What changes a nanobody's fit to a flavin reductase family protein

The target is a flavin reductase family protein from Euryhalocaulis.
Target sequence: MDFTDRDYRDALARYTTGVTVVTAAGEDGGGAGITVNSFSSISLDPPLVSWSLGRDSKRFELFGKADNFAVNVLAHEQEVLAKTMAETTSLDSAAPWEPAKNGAPWILGAVTRLACETYKRVEAGDHVIIIGQVVDYDHRDKPALTYYRSNYGRAESH
Starting nanobody, numbered sequentially along the chain: QVQLQESGGGLVQPGGSLRLSCAASGRTSNIIQMSWFRQAPGKEREFVATANVRNGKTFYADSVQGRFTVSRDNAKNTVYLQMNSLKPEDTAVYYCAIIEKVNGDVYANYWGQGTQVTVSS

Co-folded model of the target and the binder:
Amino acid sequence: MDFTDRDYRDALARYTTGVTVVTAAGEDGGGAGITVNSFSSISLDPPLVSWSLGRDSKRFELFGKADNFAVNVLAHEQEVLAKTMAETTSLDSAAPWEPAKNGAPWILGAVTRLACETYKRVEAGDHVIIIGQVVDYDHRDKPALTYYRSNYGRAESH
Amino acid sequence: QVQLQESGGGLVQPGGSLRLSCAASGRTSNIIQMSWFRQAPGKEREFVATANVRNGKTFYADSVQGRFTVSRDNAKNTVYLQMNSLKPEDTAVYYCAIIEKVNGDVYANYWGQGTQVTVSS
């Protein structure tokens, strides 16, 4: 079978995801972020989550080495933030934030915020899977931002 | 070590104005942001406004956009909150907060003691 890069990505994009911004301390003194849709929960005991970091990312050194980070599950009104942090690193230019208890940036207004310590890094082809142990969290009741076939949407429950 | 001193709270009628100030003293070289939060009785603390020390960017909660203005005096390490067109819903204890980068890897908040703002007839 001949995989065309576009067709294979189109197939994967049919799996609807939430949208997160993973945050950590930046090199310039301010917060840093990266938009990902690869977030997954893994374990309850210990509380583990994962996300995937591309080896070709210009942000690979910062996020690949971070021992403390946060996962910010974005609300439906945070689409501009999602687009911005897909392209740029500086959180301070994009959103108001506050430090979580582990010292990583928590974005104000996110639906769920997880404070994480890096648990394990797993090489997986052109990505590294970052597994984090959740050490603190909060959440609020509002619709989440979704991503489906390269389009942003809004999660609603019946 | 950073110490925060808030001032400017009080009682004001609807439609009135107040100006809050928060002076930071002590070790101030690693301050990243200076922010205002508020907490009304029986409610969770909520974000009001922030000023980024390094790039001057400001952010406001939707509930105060267009009525409140955050500003900073760099020489005095002081942040101000100008509150105009005040409503009874703005009644709260207002807290100054700063964000400091600690050990190059993490951030921490420091909080002031709070100042009461009461908007009532």
Every structure and every outcome below is computed, not measured: each verdict on binding is a prediction drawn from a modelled interface.

Take the starting nanobody as the first parent, the design each variant is compared with. Residue 57 lies in the second binding loop, CDR2. What happens with the substitution lysine 57 to phenylalanine, which trades a flexible positive charge for a flat aromatic ring?

Prediction: binding is unchanged, so the parent keeps its lysine. Lys57 makes only marginal contact with the target's Asp92 and Ser93, while Phe57 rests against Ser93. A small, polar serine probably offers an aromatic ring little to gain from, which may be why the extra contact counts for so little.

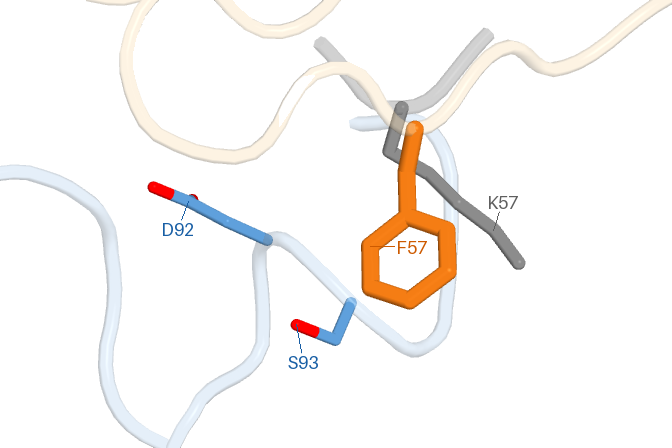
Close-up of lysine 57 to phenylalanine, with the old side chain in gray, the new one in orange and the target's Asp92 and Ser93 in blue. These views use one predicted model apiece and draw its polar contacts as dashes; the discussion ignores those that don't recur across predictions.

Residue 101 is in the third binding loop, CDR3. Lysine 101 to arginine keeps the positive charge but changes the group that carries it. Does that matter?

Prediction: the substitution is favored by the calculation, and arginine 101 is carried into the new parent. The lysine side chain hydrogen-bonds to the backbone of the target's Gly26 and packs against Gly29. Arginine keeps both contacts and adds a hydrogen bond to the backbone of Gly29. Arginine can form more hydrogen bonds than lysine, which likely helps here, even though the binder's Tyr107 loses one of its own, to Gly26.

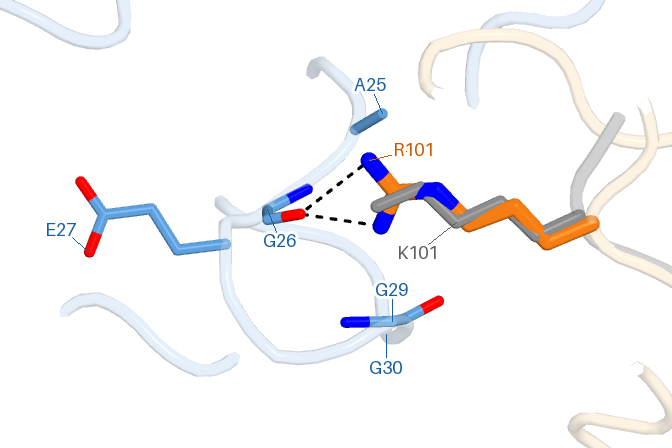
Close-up of lysine 101 to arginine, with the target's Ala25, Gly26, Glu27, Gly29 and Gly30.

The next variant carries two substitutions: isoleucine 32 to valine in the first binding loop, CDR1, and tyrosine 107 to phenylalanine in CDR3. One trims a greasy side chain; the other removes a hydroxyl and keeps the ring. Where does the pair lead?

Prediction: affinity neither rises nor falls noticeably, and the parent stays as it was. Tyr107's side chain hydrogen-bonds to the backbone of the target's Gly29, Gly30 and Gly31, and Phe107 cannot. It still packs on Ala25, Trp97 and Pro99, and its backbone still pairs with that of Gly103. Val32 has only slight contact with the target, whereas Ile32 packs on Gly29. The retained ring may make up for much of the loss, though the paired edits leave this uncertain.

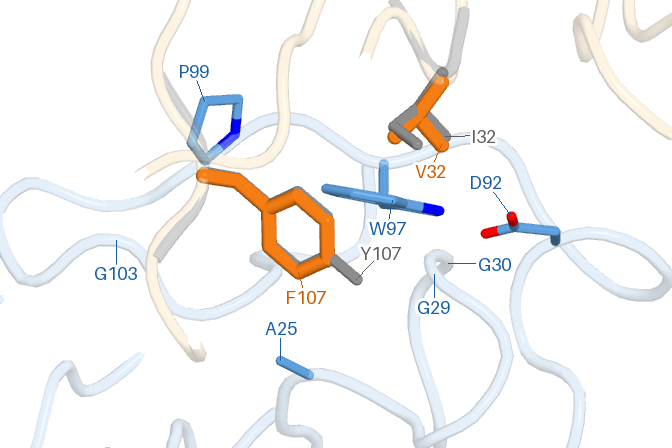
Close-up of tyrosine 107 to phenylalanine and isoleucine 32 to valine, with the target's Ala25, Gly29, Gly30, Asp92, Trp97, Pro99 and Gly103.

Now glutamine 33 to isoleucine, in CDR1, is combined with lysine 57 to glutamine, in CDR2. One position turns greasy and the other gives up its charge. Can the interface absorb both?

Prediction: the pair is strongly disfavored by the calculation, and the parent is kept. In the parent, Gln33 has faint contact with the target's Asp92 and Trp97, and Lys57 packs on Ser93. The variant has no reliably modelled placement, so its contacts cannot explain the drop, nor can the blame be divided between the two.

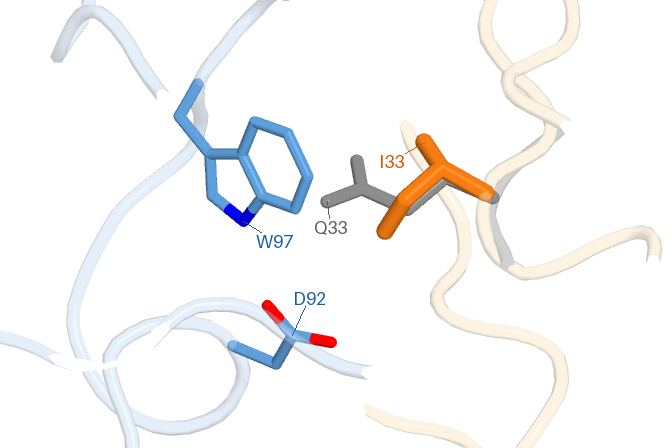
Close-up of glutamine 33 to isoleucine, laid onto the earlier design's pose, with the target's Asp92 and Trp97.

Return to position 107 in CDR3, this time alone: tyrosine 107 to isoleucine. The side chain stays greasy but loses both ring and hydroxyl. Is greasiness enough?

Prediction: the complex is greatly destabilized, and Tyr107 remains in the parent. Ile107 still packs on the target's Ala25, Trp97 and Pro99, but the side-chain hydrogen bonds to the glycine backbone are gone, as is the backbone pairing with Gly103. Phenylalanine also lacked the hydroxyl and was tolerated, so the missing ring is the likelier problem.

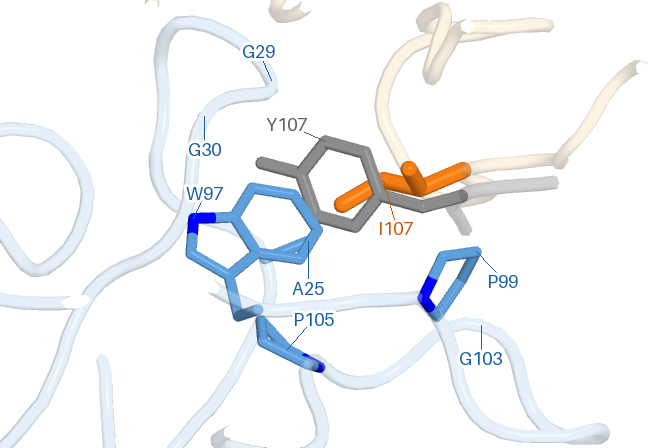
Close-up of tyrosine 107 to isoleucine, with the target's Ala25, Gly29, Gly30, Trp97, Pro99, Gly103 and Pro105.

What about a charged replacement at the same place, tyrosine 107 to glutamate?

Prediction: binding is sharply reduced, and the parent stands. Tyr107 sits among the target's glycines, Trp97 and two prolines, Pro99 and Pro105. Glutamate brings a negative charge and no ring, a poor match for such surroundings by general chemistry. The model cannot place this variant dependably, so that reasoning rests on the contacts lost from the parent.

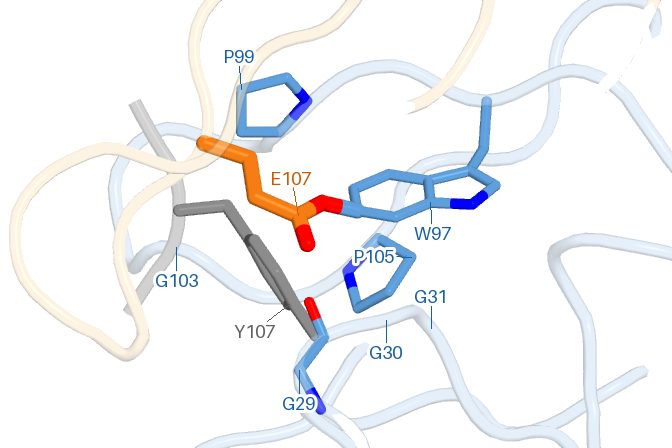
Close-up of tyrosine 107 to glutamate, with the target's Gly29, Gly30, Gly31, Trp97, Pro99, Gly103 and Pro105.

Tyrosine 107 to isoleucine comes back with a partner, asparagine 109 to serine, also in CDR3. Does the smaller residue at 109 change the picture?

Prediction: affinity again decreases severely, leaving the parent in place. Ser109 packs on the target's Pro99 just as Asn109 does. This time Ile107 keeps its backbone pairing with Gly103, yet the side-chain hydrogen bonds of Tyr107 are still missing. Backbone pairing and greasy contact together seem unable to stand in for the aromatic residue.

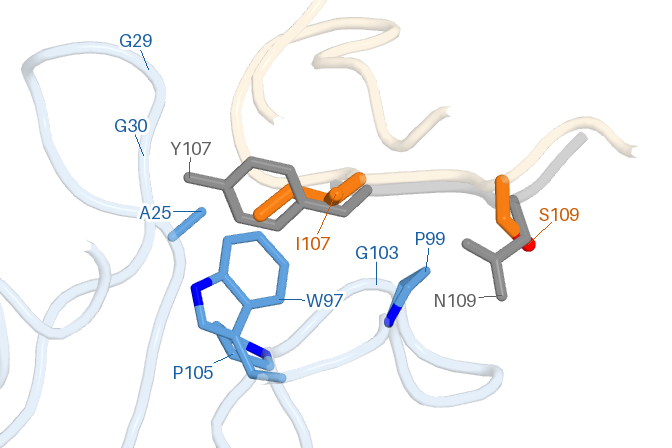
Close-up of tyrosine 107 to isoleucine and asparagine 109 to serine, with the target's Ala25, Gly29, Gly30, Trp97, Pro99, Gly103 and Pro105.

How much does the side chain at 101 contribute? Arginine 101 to glycine removes it entirely.

Prediction: the substitution is heavily disfavored by the calculation, so arginine stays. Arg101 hydrogen-bonds to the backbone of the target's Gly26 and Gly29 and packs on Gly29. Glycine has no side chain with which to do any of this, and it may also loosen the loop. The variant's own pose is too uncertain to show more.

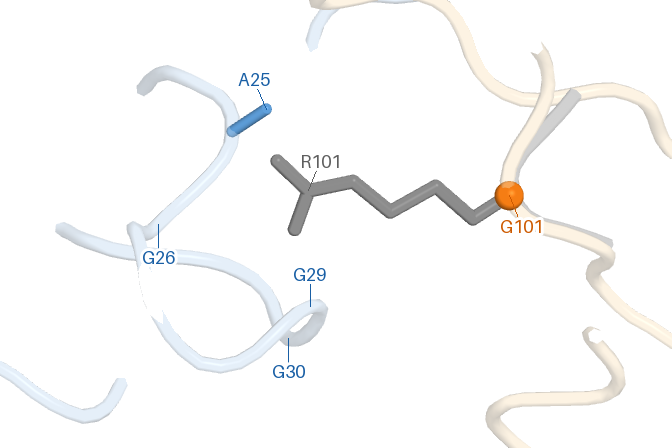
Close-up of arginine 101 to glycine, with the target's Ala25, Gly26, Gly29 and Gly30.

Next come asparagine 52 to phenylalanine, in CDR2, and asparagine 109 to serine, in CDR3. A polar side chain becomes a large aromatic one, and another polar residue shrinks. What does the pair do?

Prediction: binding is improved, and both substitutions enter the new parent. Asn52 has a single hydrogen bond to the target's Asp92; Phe52 instead packs across Asp92, Pro96 and Trp97. Residue 109 touches Pro99 before and after. The wider aromatic contact is a plausible source of the gain, but the pair was computed together, so serine's share is unknown.

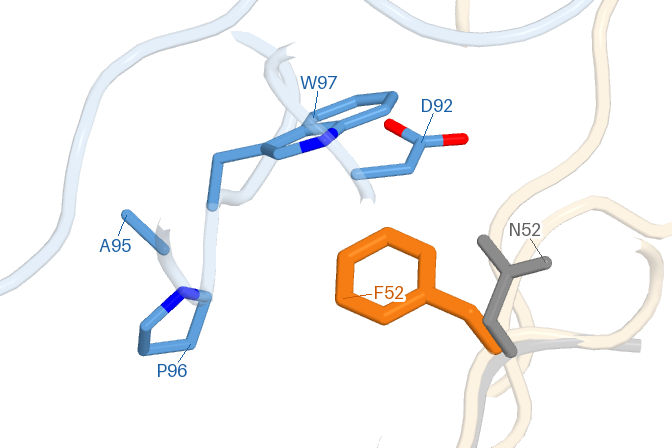
Close-up of asparagine 52 to phenylalanine, with the target's Asp92, Ala95, Pro96 and Trp97.

With Phe52 and Ser109 now in the parent, consider phenylalanine 52 to asparagine together with serine 109 to aspartate. The first restores an earlier residue; the second introduces a negative charge. How does this fare?

Prediction: the complex is strongly destabilized, and the parent is unchanged. Phe52's packing on the target's Asp92, Pro96 and Trp97 and Ser109's packing on Pro99 are the contacts at stake. The variant lacks a dependable pose, so the model does not show what replaces them or which substitution costs more.

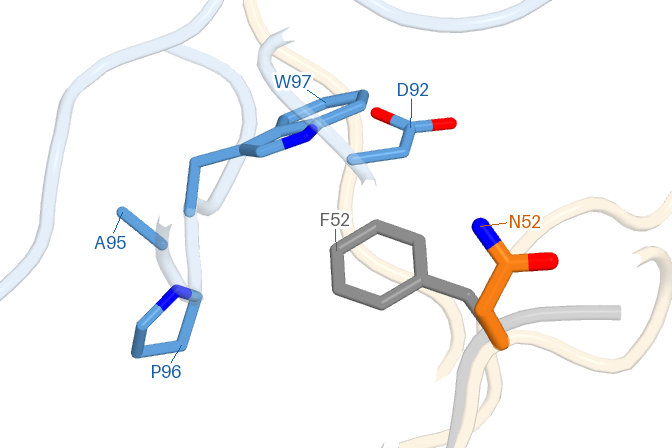
Close-up of phenylalanine 52 to asparagine, laid onto the earlier design's pose, with the target's Asp92, Ala95, Pro96 and Trp97.

Another pair: arginine 54 to asparagine, in CDR2, and tyrosine 107 to leucine, in CDR3. Might leucine succeed at 107?

Prediction: binding is far weaker than the parent's, and neither substitution is kept. Arg54 packs on the target's Asp28 and hydrogen-bonds to its backbone; Asn54 turns to Asp92 instead. Leu107 holds the greasy contacts and the backbone pairing with Gly103, but not the side-chain hydrogen bonds to the glycines. The lack of a ring fits the pattern seen with isoleucine, although losing Arg54's contacts may contribute.

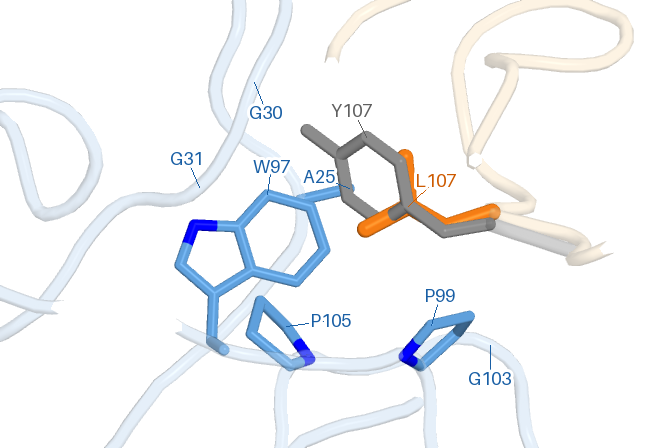
Close-up of tyrosine 107 to leucine, with the target's Ala25, Gly30, Gly31, Trp97, Pro99, Gly103 and Pro105.

Position 59, in CDR2, is changed on its own: phenylalanine 59 to asparagine. Can a small polar side chain do the job here?

Prediction: the calculation disfavors it by a wide margin, and Phe59 stays. The phenylalanine packs on the target's Ala94, Ala95 and Pro96, whereas Asn59 just grazes Ala95 and Pro96. A small polar group likely suits this apolar patch poorly. The neighboring Asn55 also loses its hydrogen bonds to Asp92 and Ser93.

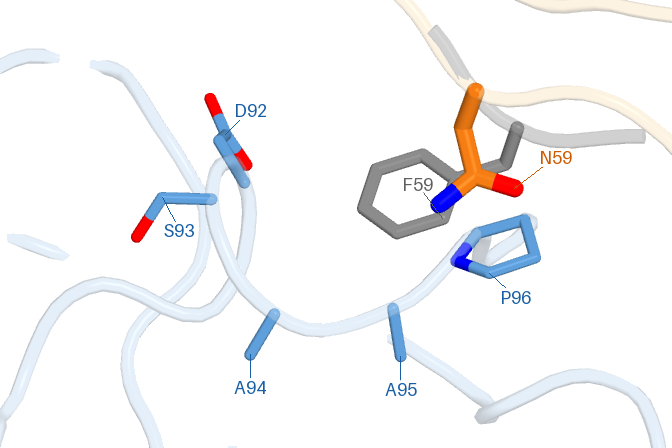
Close-up of phenylalanine 59 to asparagine, with the target's Asp92, Ser93, Ala94, Ala95 and Pro96.

Would a greasy but non-aromatic residue serve better? Phenylalanine 59 to isoleucine is computed with arginine 101 to lysine.

Prediction: affinity drops steeply, and the parent is retained. Ile59 still packs on the target's Ser93, Ala95 and Pro96, and Lys101 keeps Gly26 but gives up the hydrogen bond to Gly29. The binder also shifts in its modelled pose, and Asn55 and Arg54 lose hydrogen bonds. Isoleucine's lack of a ring may matter, but the two substitutions cannot be separated.

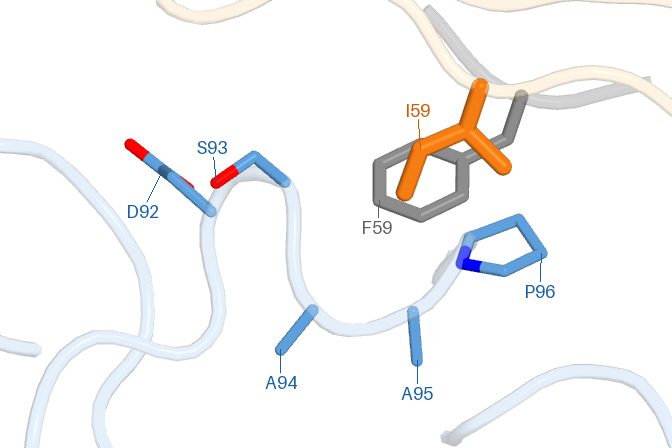
Close-up of phenylalanine 59 to isoleucine, with the target's Asp92, Ser93, Ala94, Ala95 and Pro96.

The same phenylalanine 59 to isoleucine now appears with arginine 101 to histidine. Does a different partner alter the result?

Prediction: the complex is again much less stable than the parent, which carries on unaltered. Histidine is shorter than arginine and often uncharged, so it may be a weak substitute beside the target's Gly26 and Gly29. No trustworthy pose supports a closer reading, and the two effects remain entangled.

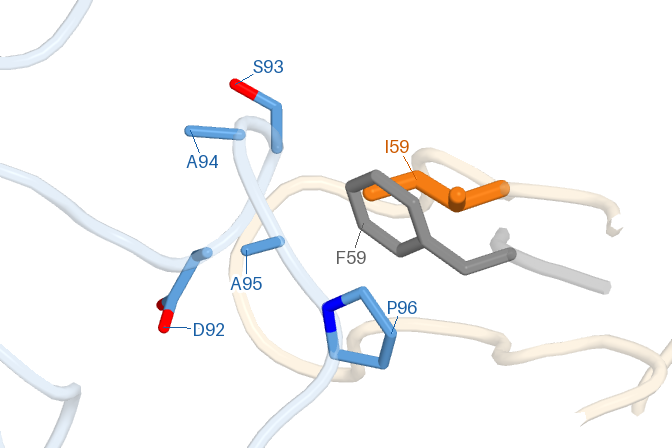
Close-up of phenylalanine 59 to isoleucine, with the target's Asp92, Ser93, Ala94, Ala95 and Pro96.

Now keep the ring and add a hydroxyl: phenylalanine 59 to tyrosine. Is the extra polar group useful?

Prediction: binding is essentially unchanged, and the parent keeps phenylalanine. Tyr59 packs on the same Ala94, Ala95 and Pro96 of the target, and its side chain gains hydrogen bonds to the backbone from Asp92 to Ala95. Asn55 loses its hydrogen bond to the Asp92 backbone, which may offset part of that gain. The shared aromatic ring is the likely reason both residues are accepted.

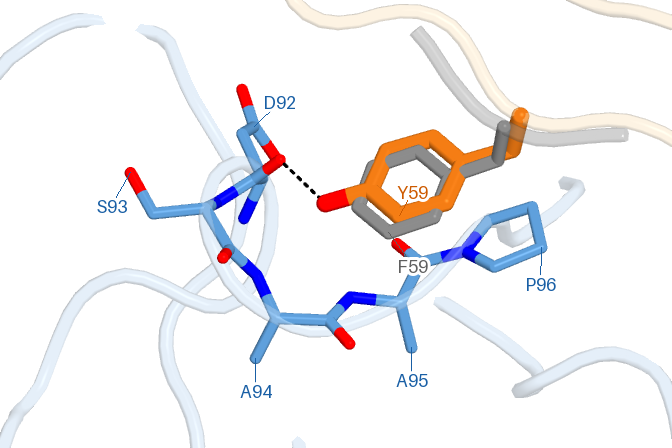
Close-up of phenylalanine 59 to tyrosine, with the target's Asp92, Ser93, Ala94, Ala95 and Pro96.

In CDR3, aspartate 105 to histidine swaps a negative charge for an aromatic, weakly basic group. Does the interface notice?

Prediction: the two designs come out level, so aspartate remains. Asp105 packs on the target's Ala25; in the variant, that contact gives way to a hydrogen bond from the backbone of His105 to Asn68. One modest contact seems to replace another.

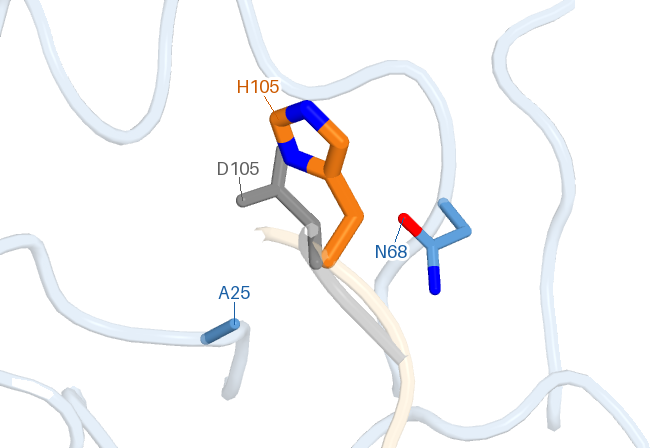
Close-up of aspartate 105 to histidine, with the target's Ala25 and Asn68.

Finally, phenylalanine 52 to histidine tests CDR2 with a smaller, more polar ring. Is any aromatic residue good enough?

Prediction: binding is reduced, and phenylalanine stays. His52 gains a side-chain hydrogen bond to the backbone of the target's Asp92 and still packs on that residue, but loses Pro96 and Trp97. Here the greasy contact appears worth more than the added hydrogen bond.

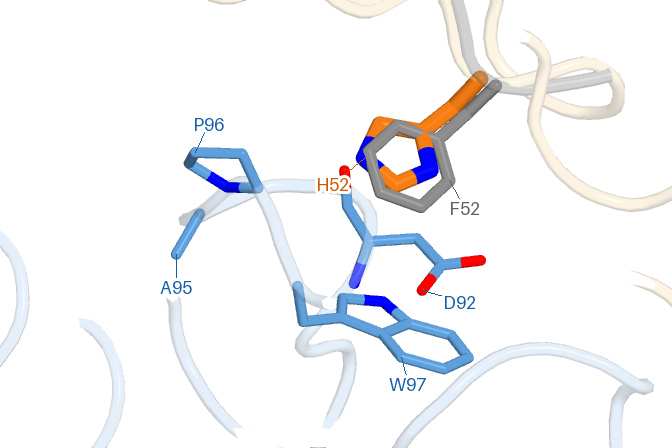
Close-up of phenylalanine 52 to histidine, with the target's Asp92, Ala95, Pro96 and Trp97.

The best design overall is therefore the starting nanobody with lysine 101 to arginine, asparagine 52 to phenylalanine and asparagine 109 to serine. Its predicted binding is far better than the start's.
Final nanobody: QVQLQESGGGLVQPGGSLRLSCAASGRTSNIIQMSWFRQAPGKEREFVATAFVRNGKTFYADSVQGRFTVSRDNAKNTVYLQMNSLKPEDTAVYYCAIIERVNGDVYASYWGQGTQVTVSS

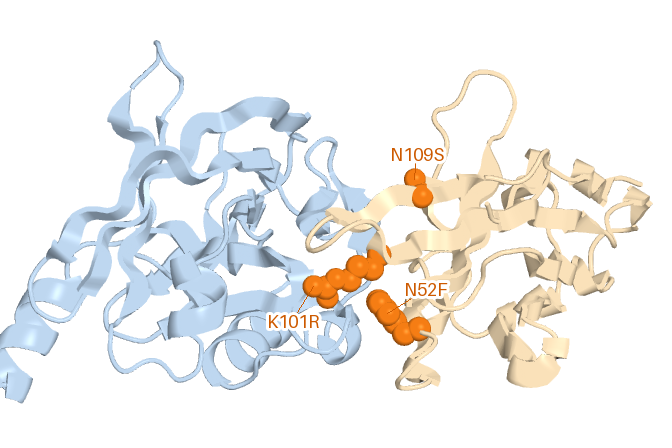
The whole final complex, with the target in pale blue, the binder in pale orange and the side chains that differ from the start as orange spheres.

What does this target want from a binder? The predictions favor an aromatic residue at 107, set among the target's glycines, Trp97 and prolines. Tyrosine is the residue kept; phenylalanine held level alongside a change at 32, while isoleucine, leucine and glutamate all fell far behind. At 59, they favor phenylalanine or tyrosine against the Ala94 to Pro96 patch and speak against asparagine; isoleucine also looks poor, though it was never tried alone.

At 52, a large greasy ring that reaches Pro96 and Trp97 is preferred to histidine, and probably to asparagine, which was only compared alongside changes at 109. At 101, arginine is favored over lysine, and glycine is to be avoided; histidine is doubtful, having been tried only with a change at 59.

Positions 57 and 105 look more forgiving: phenylalanine at 57 and histidine at 105 each made no real difference. Serine at 109 belongs to the best design, but its own effect is unresolved, as is that of aspartate there. Losing Gln33 or Arg54 is a risk rather than a proven fault, since each was changed only in company. Overall, the predictions favor keeping aromatic rings on the apolar surface and arginine by the glycine backbone, and avoiding small or polar replacements where those rings sit.